# Mutating a minibinder against sulfurtransferase FdhD

The target was the sulfurtransferase FdhD, from the Terrabacteria group.

Target sequence: MPPSDAAARHSTTTSACGICGTESIEAVAKTARLPLGAAEPLVDAAVVAQLPDTLRDSQQVFDATGGVHAAGLFAPDGTAVCVREDVGRHNAVDKVIGWALRDGRLPLAQHVLQVSGRASFELVQKARLAGIPMLAAVGAPSTLAAQLAHDTGLTLVGFSRNGSFAIHAHPERVAGI

Starting binder: MRIEEYEVELPDESEEDALLLAIMVARDVEDDYPKDKITADSELEKNPNGNLIVKITVTIDDEDDQ

Structure prediction before any mutation:
């Protein structure tokens, strides 16, 4: 039997955005977050550089259609833990984090989230909520994504393709650069 | 009918973050089941230590249509 909606919302009157609720025009970083690992080396640059190709090689639907996005959760040695595909880049990430939550793995403090598209503000928000210390994207980060990554302690890698990448926030988690 | 229950304890959280977690779970379940067979819900409980527990319930109607 599903729970009652009225009974299920014990804290609805306590606004989590009390600080930002009066000035909600700008995107404001969520402050609730699972713990990240220490700001120290997590993954070698060589592994980071290969993740886009590793993700691409794991995509089965993309090879058949050519029009879907992928998200992959990777261990620091580059081993794929979970790969999901979706026509929407945000949905692919939702699937990966949803899988990890269902498998009892949050916080994902020893993982890299690699995506096949661009790094949006929402993707950084989702990665941070799940306790993921590093988000890596094939495409560009938005200005808001880079700012949020900086403000929340997330290592953000963008433009990761052809064996090179840029680090837009918190480079300390990438070793060997 | 299948009911899956999950909990995540957060040091500080909003209703929006709790809903987001429930949506993420539902998105993963949707890989295996039709969306019209899935209901996902979340609720917040406050621990005595001040942390919040996000409880996620997913109901999958996989037997009633047989």
């Amino acid at each position: 039997m599903p729970p009652s909606d009225a009974a299920a919302r014990h804290s609805t009157t306590t606004s989590a955005c009390g600080i930002c609720g009066t000035e909600s025009i700008e995107a404001v970083a969520k402050t609730a977050r699972l713990p990240l690992g220490a700001a120290e080396p997590l993954v070698d640059a060589a592994v980071v550089a290969q993740l886009p190709d590793t993700l691409r090689d794991s995509q089965q639907v993309f090879d058949a259609t050519g029009g879907v996005h992928a998200a992959g959760l990777f261990a620091p040695d580059g081993t794929a833990v979970c790969v999901r595909e979706d026509v929407g880049r945000h949905n692919a990430v939702d699937k990966v984090i949803g899988w990890a939550l269902r498998d009892g793995r949050l916080p994902l403090a020893q993982h890299v989230l690699q995506v096949s598209g661009r790094a949006s503000f929402e993707l950084v928000q989702k990665a941070r909520l799940a306790g993921i210390p590093m988000l890596a994207a094939v495409g560009a980060p938005s200005t808001l994504a880079a700012q949020l990554a900086h403000d929340t302690g997330l290592t953000l890698v963008g433009f990761s393709r052809n064996g090179s990448f840029a680090i837009h926030a918190h480079p300390e988690r990438v070793a060997g650069i | 009918m299948r009911i899956e229950e999950y909990e995540v304890e957060l040091p500080d959280e909003s209703e929006e973050d709790a809903l987001l977690l429930a949506i993420m779970v539902a998105r993963d379940v949707e890989d295996d089941y039709p969306k019209d067979k899935i209901t996902a819900d979340s609720e917040l409980e406050k621990n005595p230590n001040g942390n919040l527990i996000v409880k996620i319930t997913v109901t999958i109607d996989d037997e009633d249509d047989q």

All structures and effects described here came from computation, and none was measured experimentally.

## 1. Binder positions 13 and 24

With threonine in place of Glu13 and glutamate in place of Met24, the variant badly underperformed the starting design in silico. No reliable complex emerged. Glu13 had only grazed the target, whereas Met24 had rested against its Asp94, Ile97 and Lys126. A carboxylate beside that aspartate and isoleucine was the likelier problem.

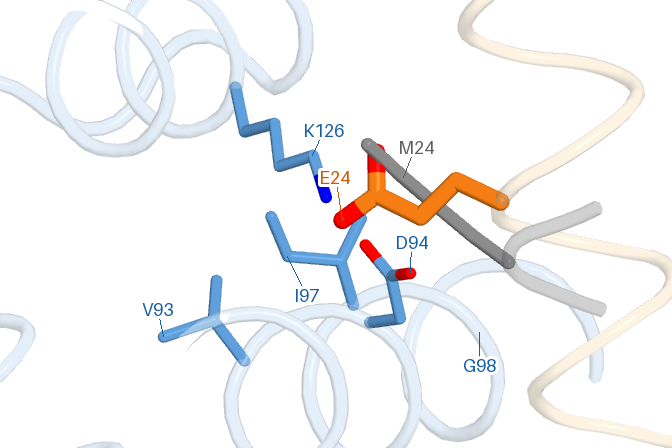
Glutamate in place of Met24 near Asp94, Ile97 and Lys126, with the old side chain gray, the new one orange and target residues blue. The close-ups each come from a single predicted structure, whose polar contacts are dashed; the description keeps to bonds found in a majority of the models.

## 2. Binder positions 21, 25 and 29

Phenylalanine in place of Leu21, tyrosine in place of Val25 and isoleucine in place of Val29 sent computed binding sharply down. Each kept its partners, and Phe21 also reached target Leu106. However, the binder shifted and its Tyr6 lost hold of target Arg102, suggesting too much added bulk.

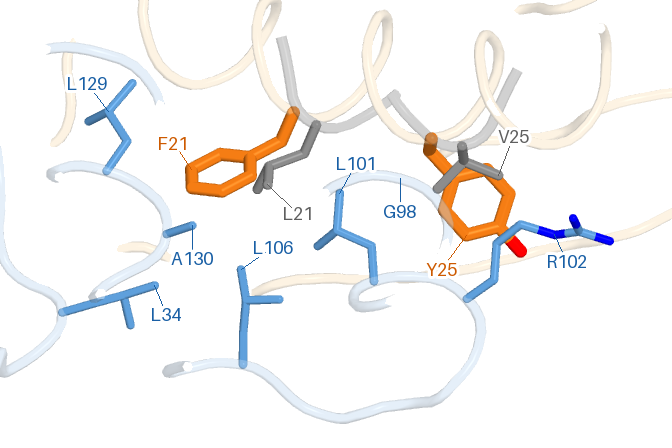
Phenylalanine in place of Leu21 and tyrosine in place of Val25, near target Leu101, Arg102 and Leu106.

## 3. Binder positions 21 and 44

The predicted effect of aspartate in place of Leu21 and lysine in place of Leu44 was strongly negative. Leu21 had spanned target Leu101 and Leu129. Asp21 left Leu129 and paired with target Arg33, while binder Tyr6 and Ile56 slipped off Leu101. A charge probably disrupted this hydrophobic cluster; position 44 had been peripheral.

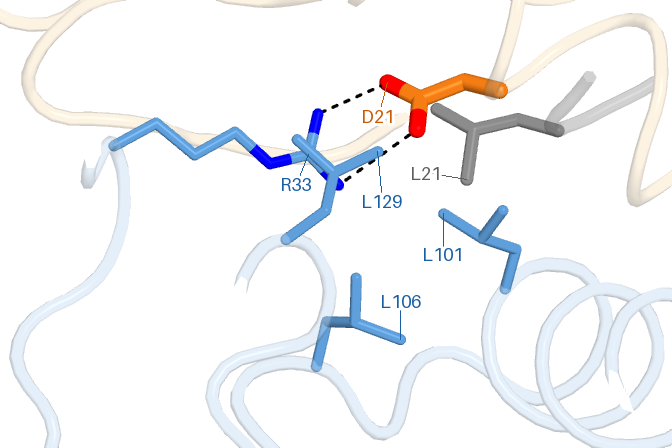
Aspartate in place of Leu21, with target Arg33, Leu101 and Leu129.

## 4. Binder positions 9 and 28

A variant with arginine in place of Glu9 and serine in place of Asp28 was predicted to bind more tightly and became the incumbent. Asp28 had formed salt bridges with target Arg84 and Arg102. Ser28 instead hydrogen-bonded to Arg102 and the target's Trp99 backbone, while binder Asp32 picked up a salt bridge to Arg102. A small hydroxyl plausibly fitted better against target Gly98, although Arg9, lacking steady contacts, may also have contributed.

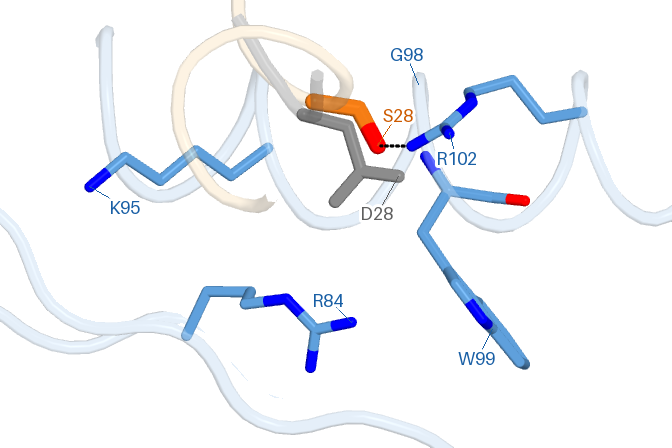
Serine in place of Asp28, beside target Gly98, Trp99 and Arg102.

## 5. Binder positions 13 and 24

Computed binding went down with asparagine in place of Glu13 and glutamine in place of Met24. Position 13 remained unengaged. Gln24 hydrogen-bonded to target Asp94 but gave up Lys126, and binder Ser28 lost its hydrogen bonds. Methionine's flexible, nonpolar chain seemed the better fit.

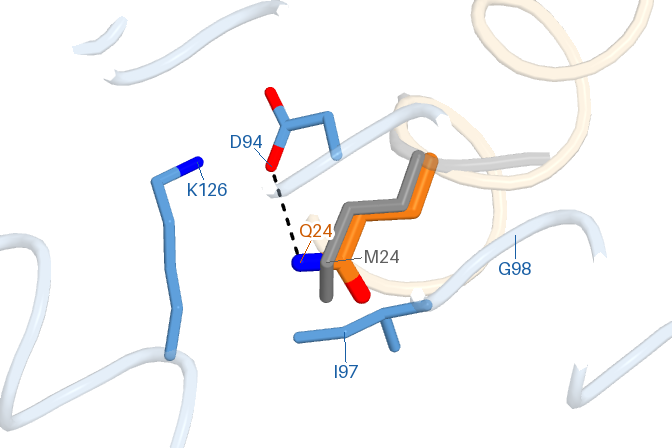
Glutamine in place of Met24, near target Asp94, Ile97 and Lys126.

## 6. Binder positions 17 and 21

Glycine in place of Asp17 and alanine in place of Leu21 left predicted binding essentially unchanged, and the incumbent stayed. Both positions largely withdrew from the target's Leu101 and Leu129 patch. New contacts in the shifted pose, including a hydrogen bond from binder Asp41 to target Ser11, may have compensated.

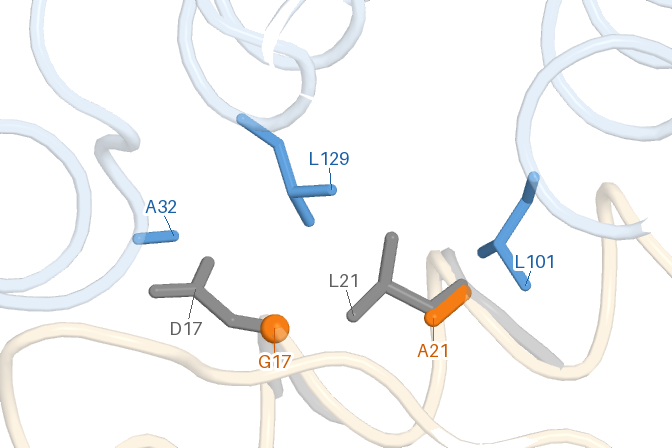
Glycine in place of Asp17 and alanine in place of Leu21, with target Ala32, Leu101 and Leu129.

## 7. Binder positions 8, 20 and 21

Carrying alanine in place of Val8, tyrosine in place of Leu20 and phenylalanine in place of Leu21, this variant underperformed in silico. Ala8 still touched target Leu101, Tyr20 exchanged target Gln125 for Ile25, and Phe21 again reached target Leu106. The binder moved, perhaps to accommodate the rings.

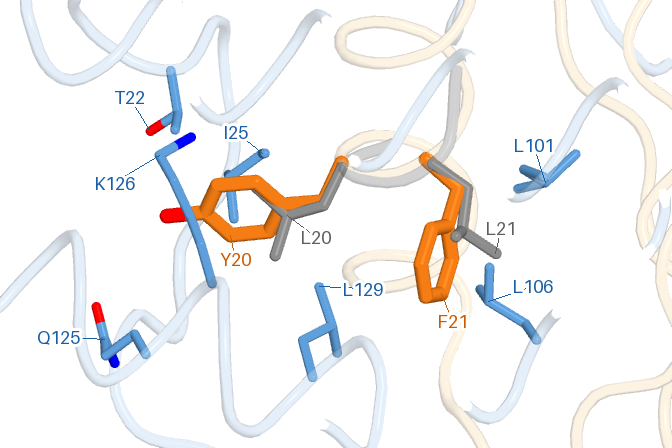
Tyrosine in place of Leu20 and phenylalanine in place of Leu21, near target Ile25, Leu106 and Leu129.

## 8. Binder positions 8 and 21

Tyrosine in place of Val8 and lysine in place of Leu21 were predicted to weaken binding greatly. The binder adopted a different pose, with Tyr8 leaving target Leu101 to hydrogen-bond with Arg102. Lys21 still lay against the target leucines, where its charge was probably costly.

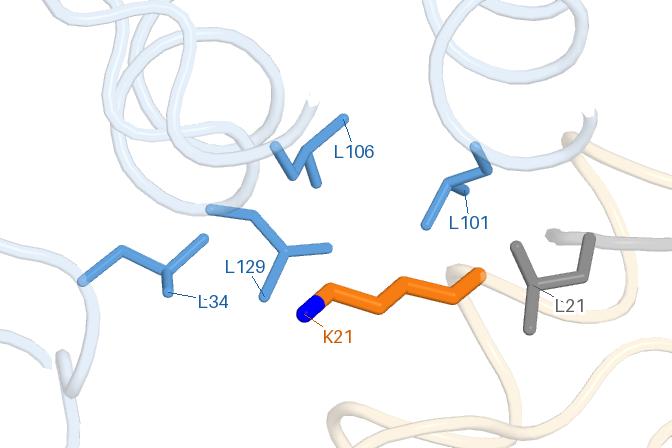
Lysine in place of Leu21, near target Leu101 and Leu129.

## 9. Binder positions 27, 28 and 56

The predicted effect was severely negative for tyrosine in place of Arg27, phenylalanine in place of Ser28 and asparagine in place of Ile56. The binder could not be placed reliably. Arg27 had hydrogen-bonded to target Asn91, Ser28 had nestled against target Gly98, and Ile56 had covered target Leu101, so any of these mutations could have been responsible.

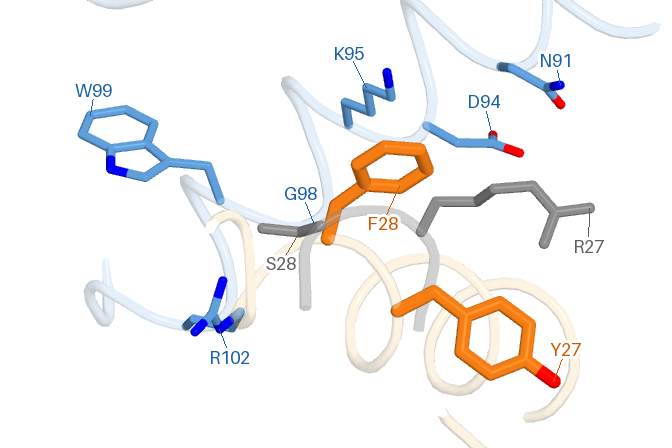
Tyrosine in place of Arg27 and phenylalanine in place of Ser28, near target Asn91, Asp94 and Gly98.

## 10. Binder positions 12, 54 and 63

With glutamate in place of Asp12, alanine in place of Val54 and proline in place of Glu63, computed binding went up, and all three were carried forward. The longer Glu12 reached target Ala32, and binder Arg27 regained packing against target Asn91. Neither Ala54 nor Pro63 steadily touched the target, and the gain could not be assigned to one mutation.

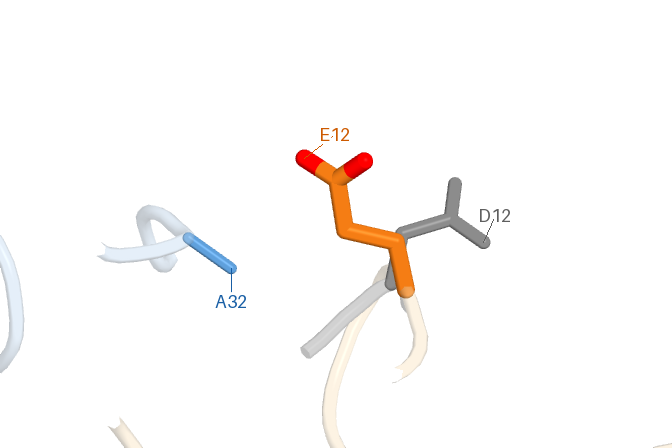
Glutamate in place of Asp12, beside target Ala32.

## 11. Binder positions 6, 8 and 27

Phenylalanine in place of Tyr6, serine in place of Val8 and tyrosine in place of Arg27 gave a variant predicted to bind far more weakly. Phe6 lost target Leu101 and the hydrogen bond to Arg102, while Ser8 stayed on Leu101. Tyr27 lacked arginine's salt bridge to target Asp94 and hydrogen bond to Asn91, plausibly an expensive loss.

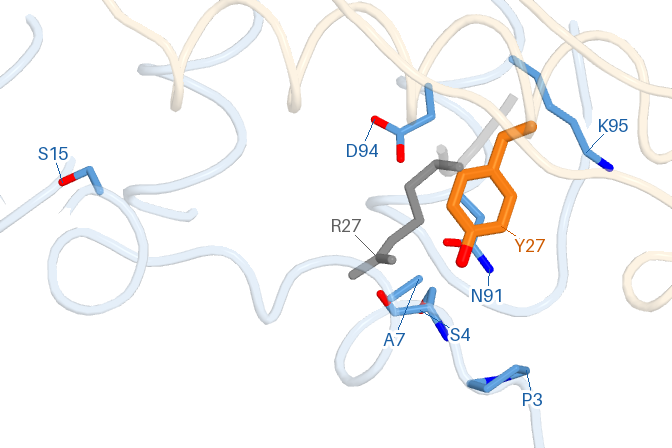
Tyrosine in place of Arg27, with target Asn91, Asp94 and Lys95.

## 12. Binder positions 4 and 6

Computed binding fell steeply with arginine in place of Glu4 and leucine in place of Tyr6. Leu6 preserved the packing but could not hydrogen-bond to target Arg102. Arg4 replaced a salt bridge to that same arginine with a nearby positive charge, making repulsion a likely cause.

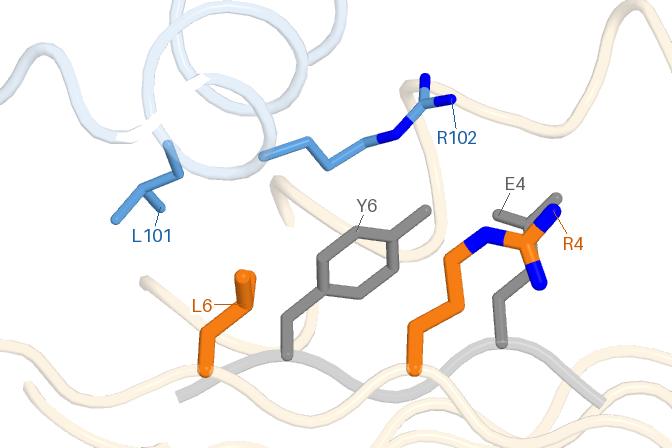
Arginine in place of Glu4 and leucine in place of Tyr6, near target Leu101 and Arg102.

## 13. Binder positions 32 and 43

The predicted effect of leucine in place of Asp32 and arginine in place of Glu43 was neutral, so neither was kept. Position 43 remained unengaged. Target Arg102 lost its salt bridges to binder positions 4 and 32, which therefore seemed dispensable, perhaps offset by new contacts with target Arg33 and Leu34.

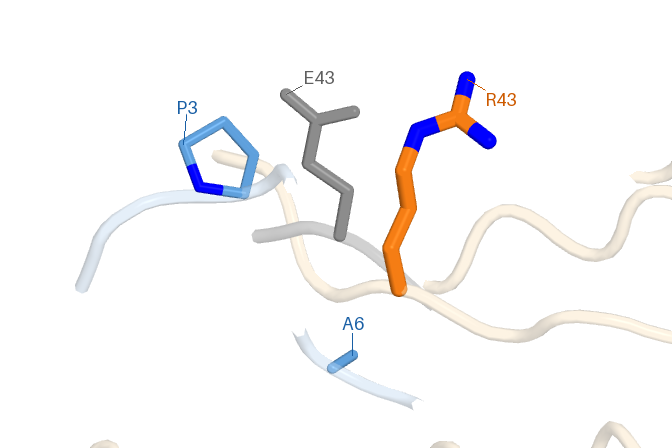
Arginine in place of Glu43, with target Pro3 and Ala6.

## 14. Binder positions 4, 21 and 27

Aspartate in place of Glu4, alanine in place of Leu21 and tyrosine in place of Arg27 underperformed by a wide margin in silico. No dependable pose was found. Since Ala21 had been tolerated in variant 6, suspicion fell mainly on losing Arg27's bonds to target Asn91 and Asp94.

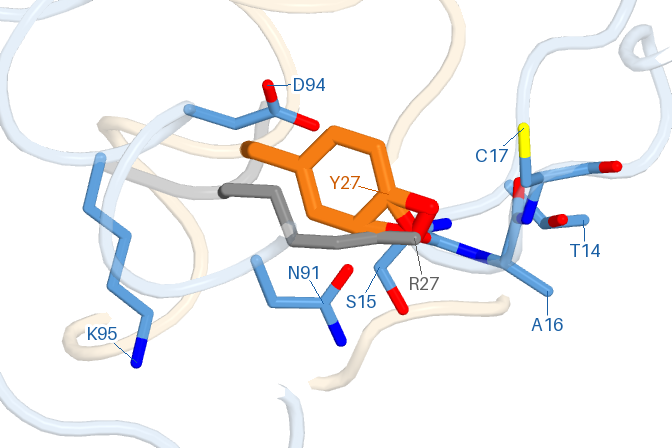
Tyrosine in place of Arg27, near target Ser15, Asn91 and Asp94.

## 15. Binder positions 15 and 46

Computed binding held level with leucine in place of Glu15 and tyrosine in place of Lys46, leaving the incumbent standing. Neither position had a persistent target contact before or afterward.

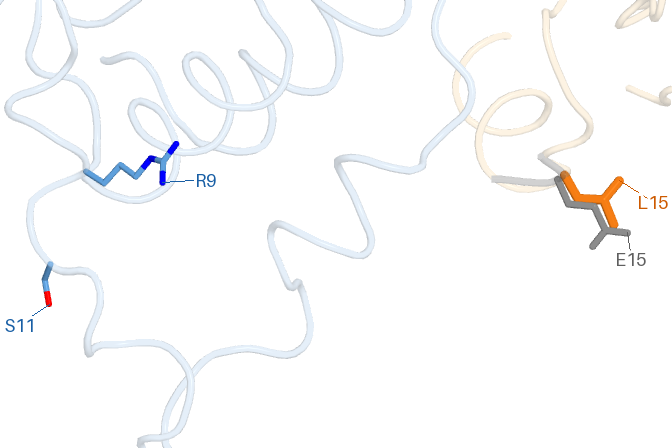
Leucine in place of Glu15, with target Arg9 and Ser11.

## 16. Binder positions 6, 19 and 46

A variant with glutamate in place of Tyr6, methionine in place of Leu19 and tyrosine in place of Lys46 matched the incumbent in silico without replacing it. Glu6 lost the hydrogen bond but still lay against target Leu101 and Arg102, whose charge may have suited it. Met19 left target Thr13, and Tyr46 stayed unengaged.

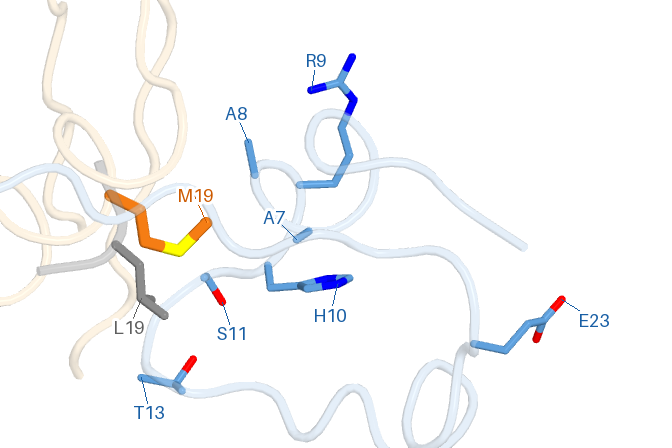
Methionine in place of Leu19, near target Ser11 and Thr13.

## 17. Binder positions 21, 24 and 28

Lysine in place of Leu21, tyrosine in place of Met24 and methionine in place of Ser28 drove computed binding far down. No credible complex resulted. Charge beside target Leu101 and extra bulk around target Ile97 and Gly98 were both plausible causes.

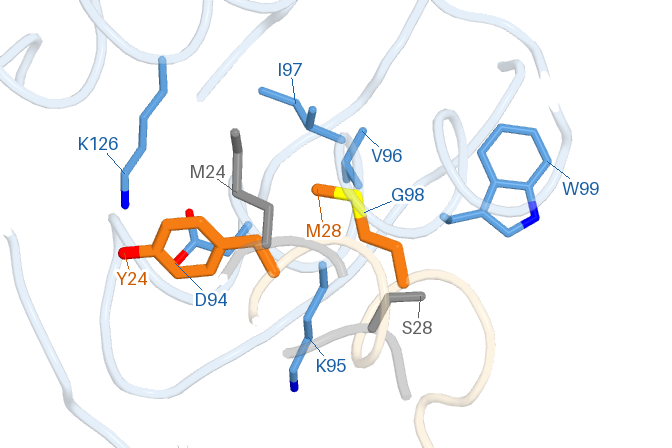
Tyrosine in place of Met24 and methionine in place of Ser28, near target Asp94, Ile97 and Gly98.

## The resulting design

Variant 10 was the best overall. It carried Arg9, Glu12, Ser28, Ala54 and Pro63, outperformed the start in silico and had a confidently predicted interface.

Final binder: MRIEEYEVRLPEESEEDALLLAIMVARSVEDDYPKDKITADSELEKNPNGNLIAKITVTIDDPDDQ

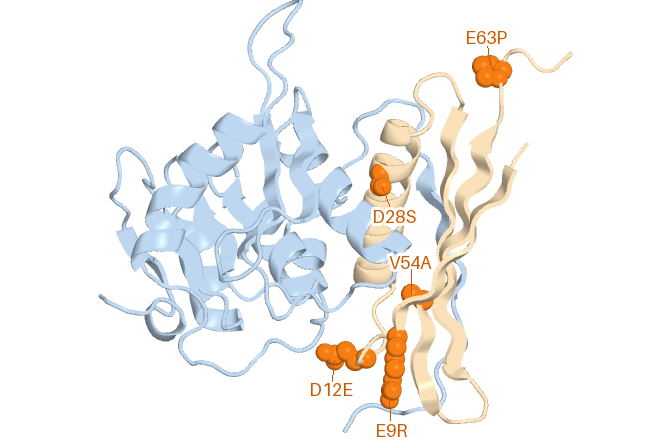
The final complex, with the target pale blue, the binder pale orange and mutated side chains as orange spheres.

The predictions favored a binder helix lying along the target helix from Asn91 to Arg102. At its core, they favored methionine at binder position 24 against target Ile97, arginine at 27 for target Asn91 and Asp94, and a small serine at 28 against target Gly98. Modest aliphatic side chains at binder positions 8, 21, 25 and 56 suited target Leu101, with Leu20 and Leu21 covering target Leu129.

Around the edge, binder Glu4, Asp31 and Asp32 complemented target Arg84, Lys95 and Arg102, although the salt bridges to Arg102 appeared expendable. Binder position 6 accepted tyrosine or glutamate.

The predictions argued against charged or aromatic residues at binder position 21, glutamate, glutamine or tyrosine at 24, tyrosine at 27, bulk at 28, and positive charge facing target Arg102. Because every variant combined mutations, each of these preferences remained an inference.